# Designing a minibinder for an archaeal Roadblock/LAMTOR2 protein

The target was a Roadblock/LAMTOR2 domain-containing protein from Archaea.

Target sequence: MVTTKEMLDKILSDLESAGGVELSAIVSRHGLLMVSTESGILSSEAFAALTATLYMSAESTTTRLSDEVPKSIIVETGTKHVVTVEAGPKALLVVLADNAGSLGLILNDMKSASEKIAKIL

Starting binder: NKEIDLLEDDLDLYDRQREILIRALKLVKKKNKENGGKYEWAIDLLTGEIDSIDKQYKHTARRLKKAKQ

Computed backbone of the complex, before any changes:
């Protein structure tokens, strides 16, 4: 019997095998880490909480400015992109990618993965 | 009237964010105790975030009170 966690793990595994993704995670909108491809996320509780609160702030901002929710949140560092998208009404999908890769391809792969996650959750 | 609605929305946002961060802080404190203090950095981070939200809440609450006068 395939568990929800196993199905979500498969989705993240497939996302990473498409290339350009160094780490991916599924976080509930209430700040709980559900699955990740990196077992060594230091203090996964802090990571999950900060991801959820960041998304809530972005959602509040875009709603105030244009009555819209975010399609994605993209944070660019010196070497990486950290990308967060909605994965249904209960979850968020987060990806860490190298800046050298194609952000457009990453976003497209994330859209496909988020749709699969939404069907499960 | 619109200013009041926005301020009330802000207070609700801060309450919801605080709840998430407090829950995470409780879990990290337990994990930290069980792991010999390995996660003190995360406790400091989460505490700092909660303190920042508390300051924003207080400021916004004072503005709401003034706007209702």
């Amino acid at each position: 019997m395939v568990t929800t966690k196993e199905m979500l793990d498969k989705i993240l595994s497939d996302l990473e095998s498409a290339g350009g993704v160094e780490l991916s995670a599924i976080v509930s909108r209430h700040g709980l880490l559900m699955v990740s491809t990196e077992s060594g996320i230091l203090s996964s509780e802090a990571f999950a909480a900060l991801t959820a609160t960041l998304y809530m702030s972005a959602e509040s901002t875009t709603t105030r400015l244009s009555d819209e929710v975010p399609k994605s949140i993209i944070v660019e560092t010196g070497t990486k992109h950290v990308v967060t998208v909605e994965a249904g009404p209960k979850a968020l999908l987060v990806v860490l990618a190298d800046n050298a890769g194609s952000l457009g391809l990453i976003l497209n792969d994330m859209k496909s993965a988020s749709e699969k996650i939404a069907k499960i959750l | 009237n619109k200013e009041i609605d926005l301020l009330e929305d802000d207070l609700d946002l801060y309450d919801r964010q605080r709840e998430i961060l407090i829950r995470a802080l409780k879990l990290v404190k337990k994990k930290n105790k069980e792991n010999g203090g390995k996660y003190e950095w995360a406790i400091d981070l989460l505490t700092g975030e909660i303190d920042s939200i508390d300051k924003q809440y207080k400021h916004t609450a004072r503005r709401l009170k003034k706007a209702k006068q």

Every structure and binding outcome here was computed, not measured.

## Helix 1 and the loop

We began with Arg23Glu and Ala24Ser in the binder's first helix. The starting design, our parent, had no reliable pose from which to read contacts. The pair was predicted to weaken binding. This variant also failed to settle on the target, leaving the reason unclear.

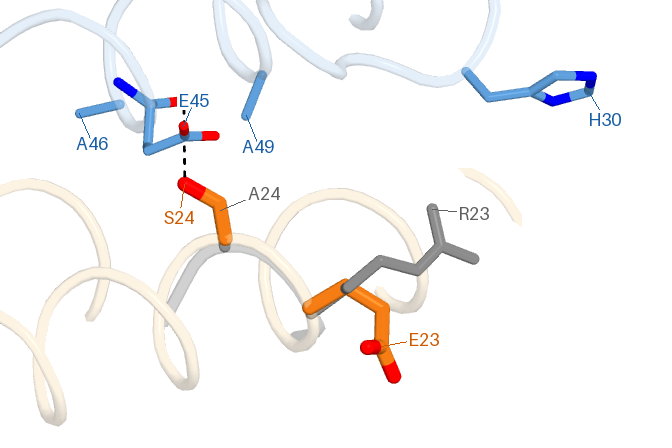
Arg23Glu and Ala24Ser near target Glu45 and Ala49, with old side chains gray, new ones orange and target residues blue. Throughout, dashed lines are the polar contacts of just the one model drawn; the text goes by what most predictions agree on, which may be fewer bonds.

Leu6Gln and Leu21Ser replaced two leucines of helix 1, whose partners were likewise unknown. The result was a predicted loss, again with no trustworthy placement to explain it.

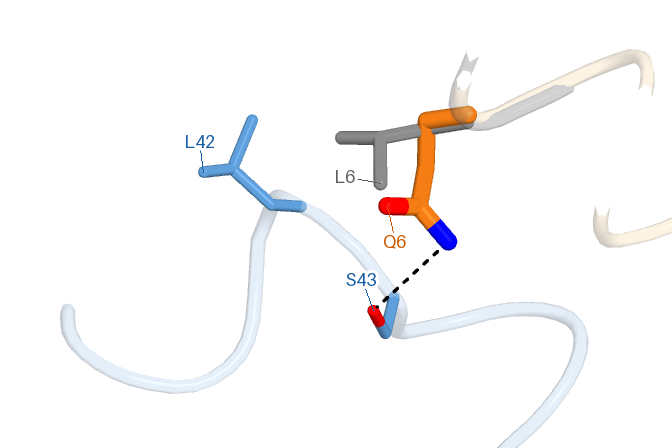
Leu6Gln with target Leu42 and Ser43, the old binder overlaid on the new pose.

Leu6Tyr came with Tyr39Glu in the binder's loop, on the same unplaced parent. This variant was predicted to bind more tightly and became the parent. A pose emerged, with Tyr6 against target Arg64 and Glu39 grazing target Ser43. Aromatic rings pair well with arginine, though either swap could have helped.

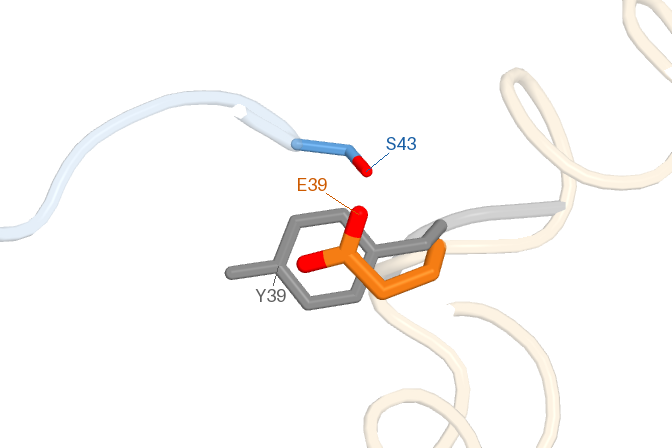
Tyr39Glu beside target Ser43.

## Helix 1 along target Met56 and Arg64

Leu13Val and Lys31Phe changed a leucine resting on target Met56 and a lysine brushing target Ile41, Ser43 and Glu45. Predicted binding weakened. Val13 still met Met56, but Phe31 only skimmed Glu45, and binder Ile20 stopped packing against Met56. Shortening one side chain or removing a positive charge near a glutamate could each have cost something.

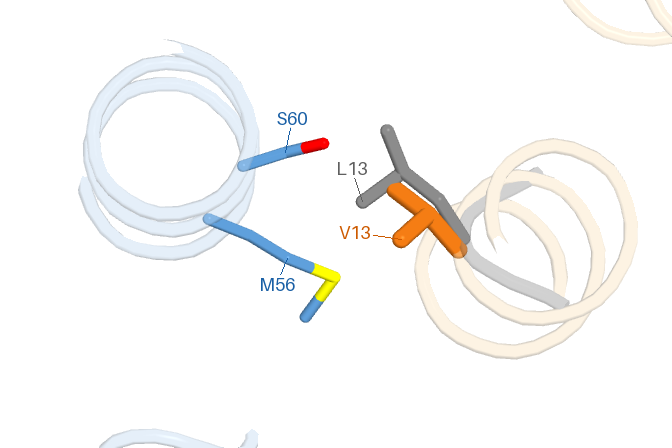
Leu13Val with target Met56 and Ser60.

Asp9Gln neutralized a binder residue at the fringe of target Arg64. Predicted binding was essentially unchanged, so the parent stayed. Gln9 remained just as peripheral, suggesting the charge mattered little, although binder Trp41 lost its packing with target Leu42.

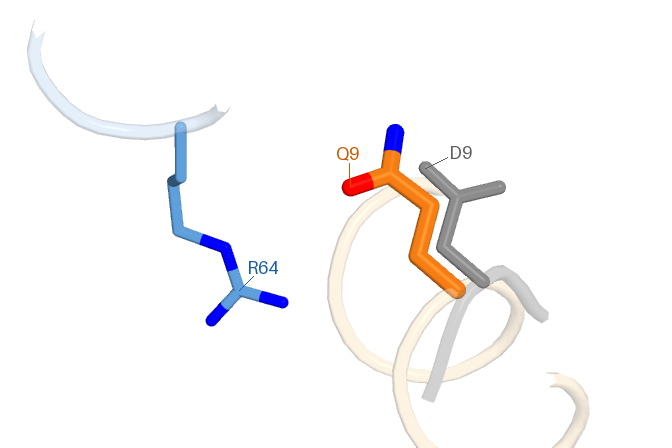
Asp9Gln beside target Arg64.

Next came Gln17Lys and, in helix 2, Leu45Ala. Gln17 had lain against target Thr53 and Met56, hydrogen bonding to the Thr53 backbone and to Ser57, while Leu45 leaned on target Leu50. The pair brought a predicted gain and was carried forward. Lys17 kept all but the backbone bond, its long stem suiting packing and its tip reaching Ser57. Ala45 hardly reached Leu50, but binder Leu46 now packed there, perhaps given room by its smaller neighbor.

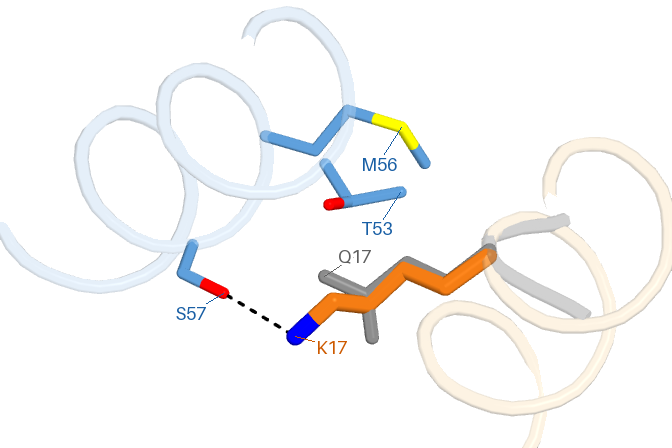
Gln17Lys with target Thr53, Met56 and Ser57.

## The surface around target Ala46, Ala49 and Leu50

Ile20His and Leu46Val altered both binder helices. Ile20 had nestled among target His30, Ala49, Thr53 and Met56, and Leu46 against target Ala46 and Leu50. The variant was predicted to bind far more weakly. No dependable pose survived. A polar ring may have suited this largely nonpolar surface poorly, or valine may have been too short.

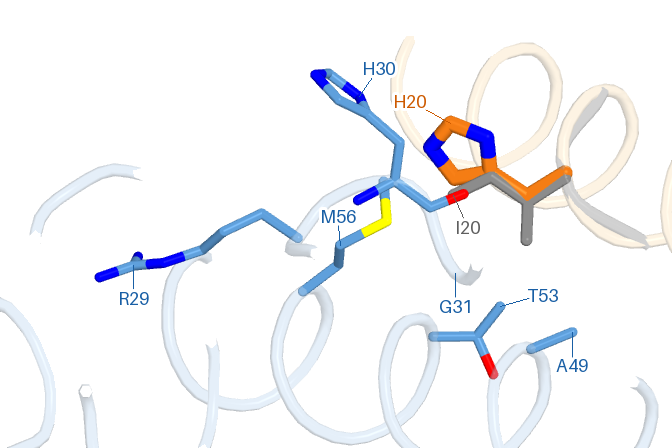
Ile20His among target His30, Ala49, Thr53 and Met56.

Trp41Lys stood alone, replacing a helix 2 ring in light contact with target Ile41, Ser44 and Ala46. It was predicted to strengthen binding and joined the parent. Lys41 merely grazed target Leu42, but binder Leu21 gained packing against target Ala49. Removing bulk at the edge may have let helix 1 seat better.

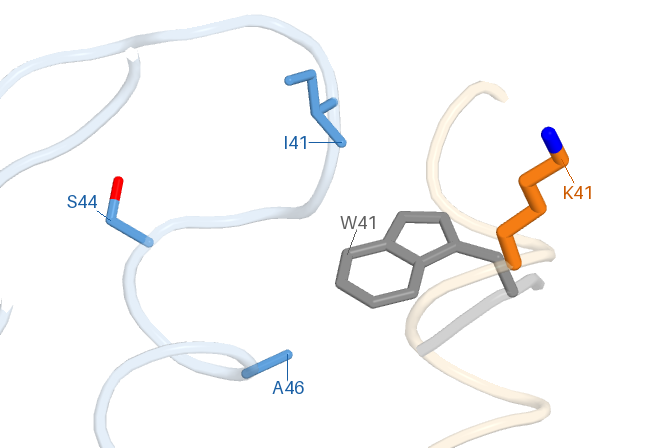
Trp41Lys near target Ile41, Ser44 and Ala46.

Leu21Ile and Leu46Met kept both binder positions hydrophobic. Leu21 had covered target Ala49 and Thr53, and Leu46 target Ala46 and Leu50. A large predicted loss followed. Ile21 retained its partners and binder Val28 gained target Ala46, but Met46 lost Leu50, and distant binder Tyr6 lost a backbone hydrogen bond with target Arg64. Shape apparently mattered, though we could not separate the swaps.

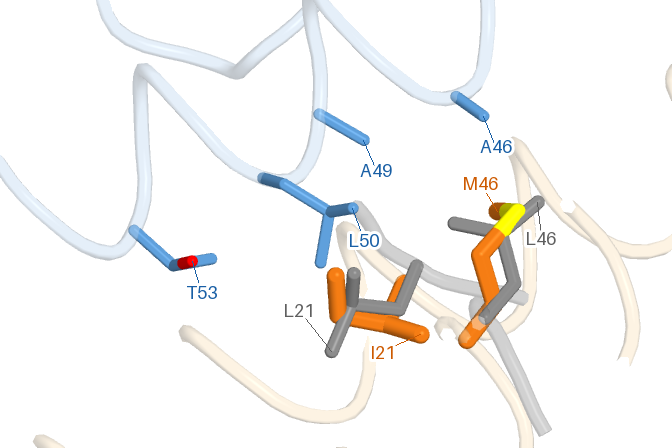
Leu21Ile and Leu46Met with target Ala46, Ala49, Leu50 and Thr53.

Ala42Ser added a hydroxyl to a helix 2 residue tucked against target Leu42. The prediction was for weaker binding. Ser42 left that leucine and only brushed target Ala46, and binder Tyr6 again lost its backbone bond. A polar group probably fitted this small hydrophobic contact poorly.

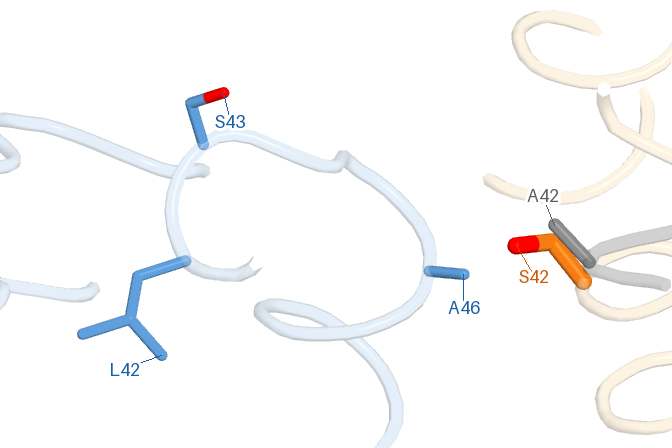
Ala42Ser with target Leu42, Ser43 and Ala46.

## Contacts along both helices

Asp9His and Arg16His took us back to helix 1, where Asp9 skimmed target Arg64 and Arg16 lay against target Met56. Together they gave a predicted loss. His9 made a hydrogen bond to target Ser60, but His16 scarcely reached Met56. The new bond may not have repaid the packing lost with arginine's long stem.

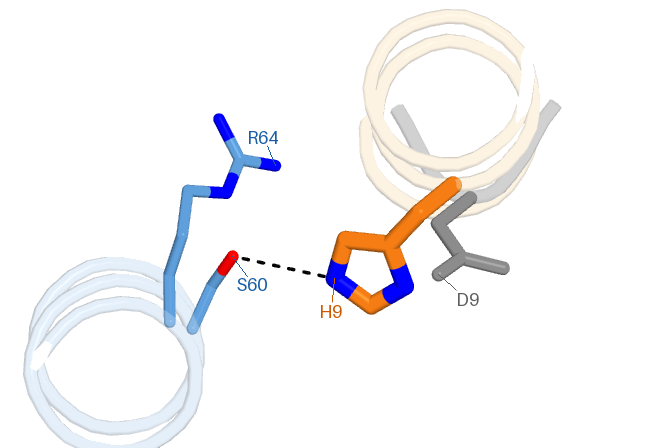
Asp9His with target Ser60 and Arg64.

Leu46Arg and Glu49Tyr changed two helix 2 residues that packed against target Leu50, with Leu46 also meeting target Ala46. They were predicted to weaken binding sharply. The pose became uncertain. Placing a charge on that hydrophobic patch was a plausible cause, though tyrosine's bulk could also have interfered.

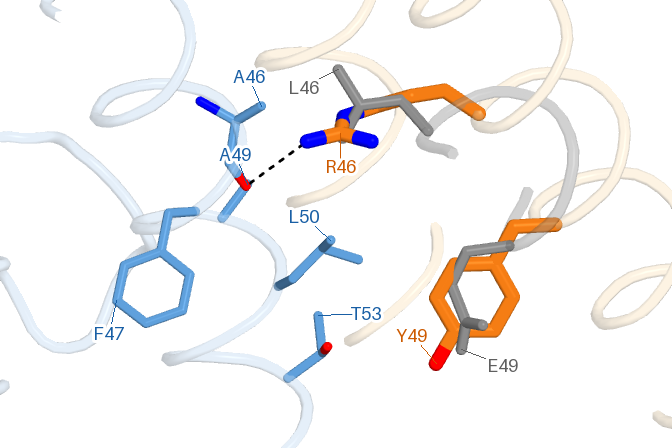
Leu46Arg and Glu49Tyr near target Ala46, Phe47 and Leu50.

With Tyr6Phe and Lys41Ala, we came to the binder tyrosine that packed and hydrogen bonded with target Arg64, and the lysine grazing target Leu42. This variant was predicted to bind more weakly. Phe6 kept the packing without the backbone bond, and Ala41 made no lasting contact. Either change might have loosened the fit.

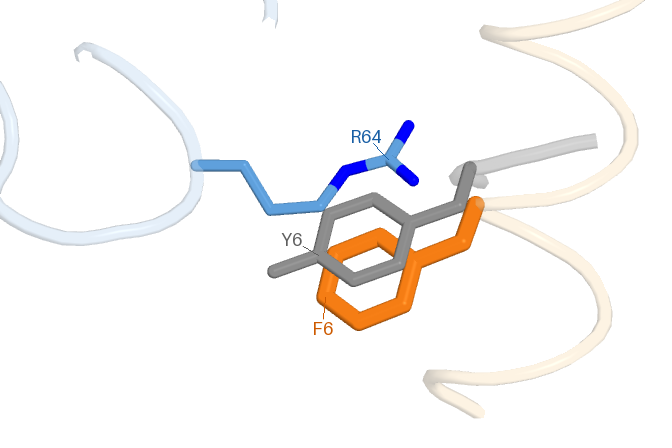
Tyr6Phe beside target Arg64.

## Helix 1 from target Arg64 to Glu45

Leu13Met and Leu27Ile replaced one binder leucine resting on target Met56 and another just reaching target Glu45. Here we saw a predicted gain, making this the new parent. Met13 stayed on Met56 and Ile27 packed against Glu45, although binder Ile20 gave up its packing with target Thr53. Methionine's flexibility or isoleucine's closer fit may have helped.

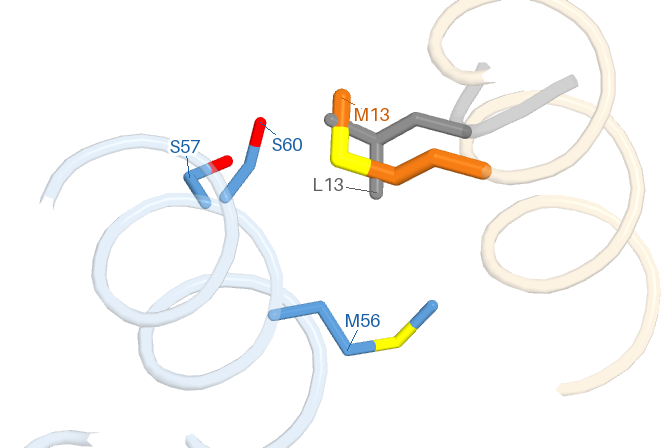
Leu13Met with target Met56, Ser57 and Ser60.

Arg16Met changed another binder contact with target Met56, alongside Thr60Ser at a helix 2 position with no stable partner. Predicted binding held about level, and the parent was retained. Met16 also packed against Met56, while binder Ser60 made no lasting contact. Position 16 seemed to need reach more than charge.

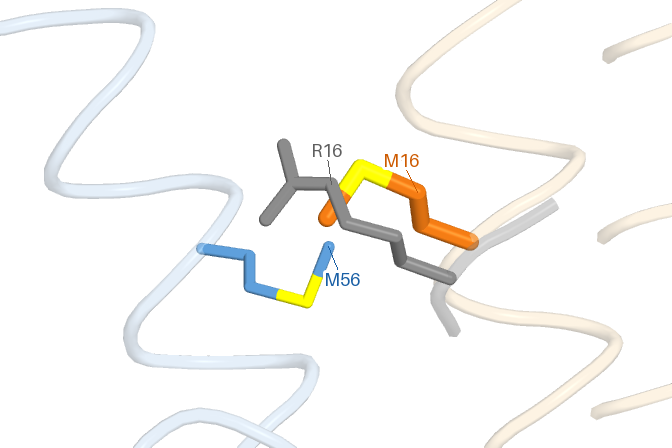
Arg16Met beside target Met56.

Tyr6Leu and Ile27Val shrank the binder residues against target Arg64 and Glu45, respectively. The combination was predicted to weaken binding. Both kept their packing, and Leu6 even kept the backbone hydrogen bond, so the contacts did not explain the loss. The smaller side chains may simply have covered less surface.

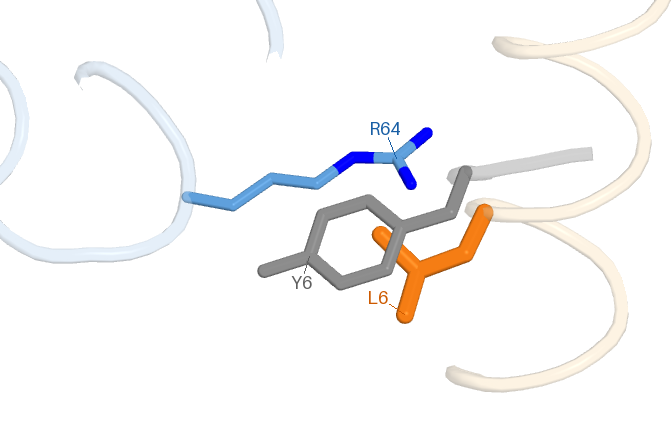
Tyr6Leu beside target Arg64.

Ala24Phe put a ring where the binder's alanine lightly touched target Glu45 and Ala49. The predicted loss was large. The variant had no convincing pose, suggesting that there was too little room between the helices for phenylalanine.

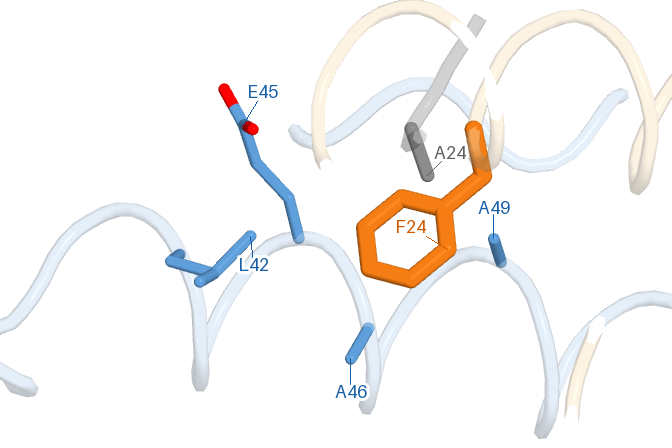
Ala24Phe near target Leu42, Glu45, Ala46 and Ala49.

## What the target wanted

The best design carried Leu6Tyr, Leu13Met, Gln17Lys, Leu27Ile, Tyr39Glu, Trp41Lys and Leu45Ala. It had a confidently modelled interface and was predicted to bind far more tightly than the start.

Best binder: NKEIDYLEDDLDMYDRKREILIRALKIVKKKNKENGGKEEKAIDALTGEIDSIDKQYKHTARRLKKAKQ

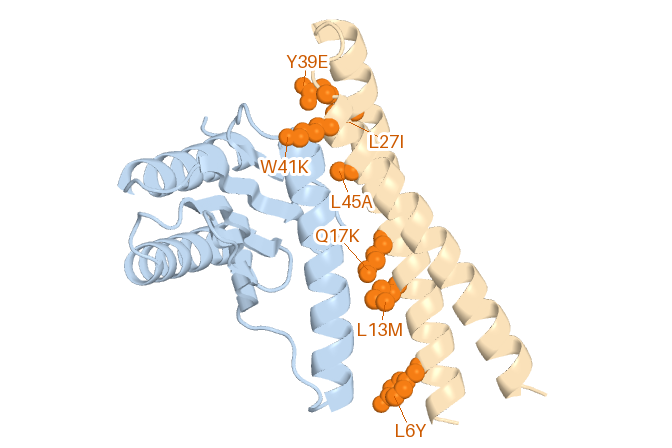
The whole complex, with the target pale blue, the binder pale orange and side chains changed from the start as orange spheres.

The predictions favored a largely hydrophobic center flanked by charge pairs. At one end, binder Tyr6 packed against target Arg64, which formed a salt bridge with binder Asp10. At the other, binder Ile27 packed against target Glu45, which formed a salt bridge with binder Lys31.

Between them, target Met56 suited the long side chains of binder Met13, Arg16 and Lys17, with the lysine also hydrogen bonding to target Ser57. Binder Ile20 covered target His30, Gly31 and Ala49, and binder Leu21 covered target Ala49 and Thr53. From helix 2, Leu46 and Glu49 leaned on target Leu50. Every variant that changed Leu46 suffered a large predicted loss, though each carried a second swap.

Single swaps gave the clearest advice: the predictions favored a small residue at binder position 24, alanine over serine at 42, and lysine over tryptophan at 41. Paired swaps argued more tentatively against polar or charged residues at 20 and 46, shorter side chains at 13 and 16, and assuming that one hydrophobic shape could stand in for another.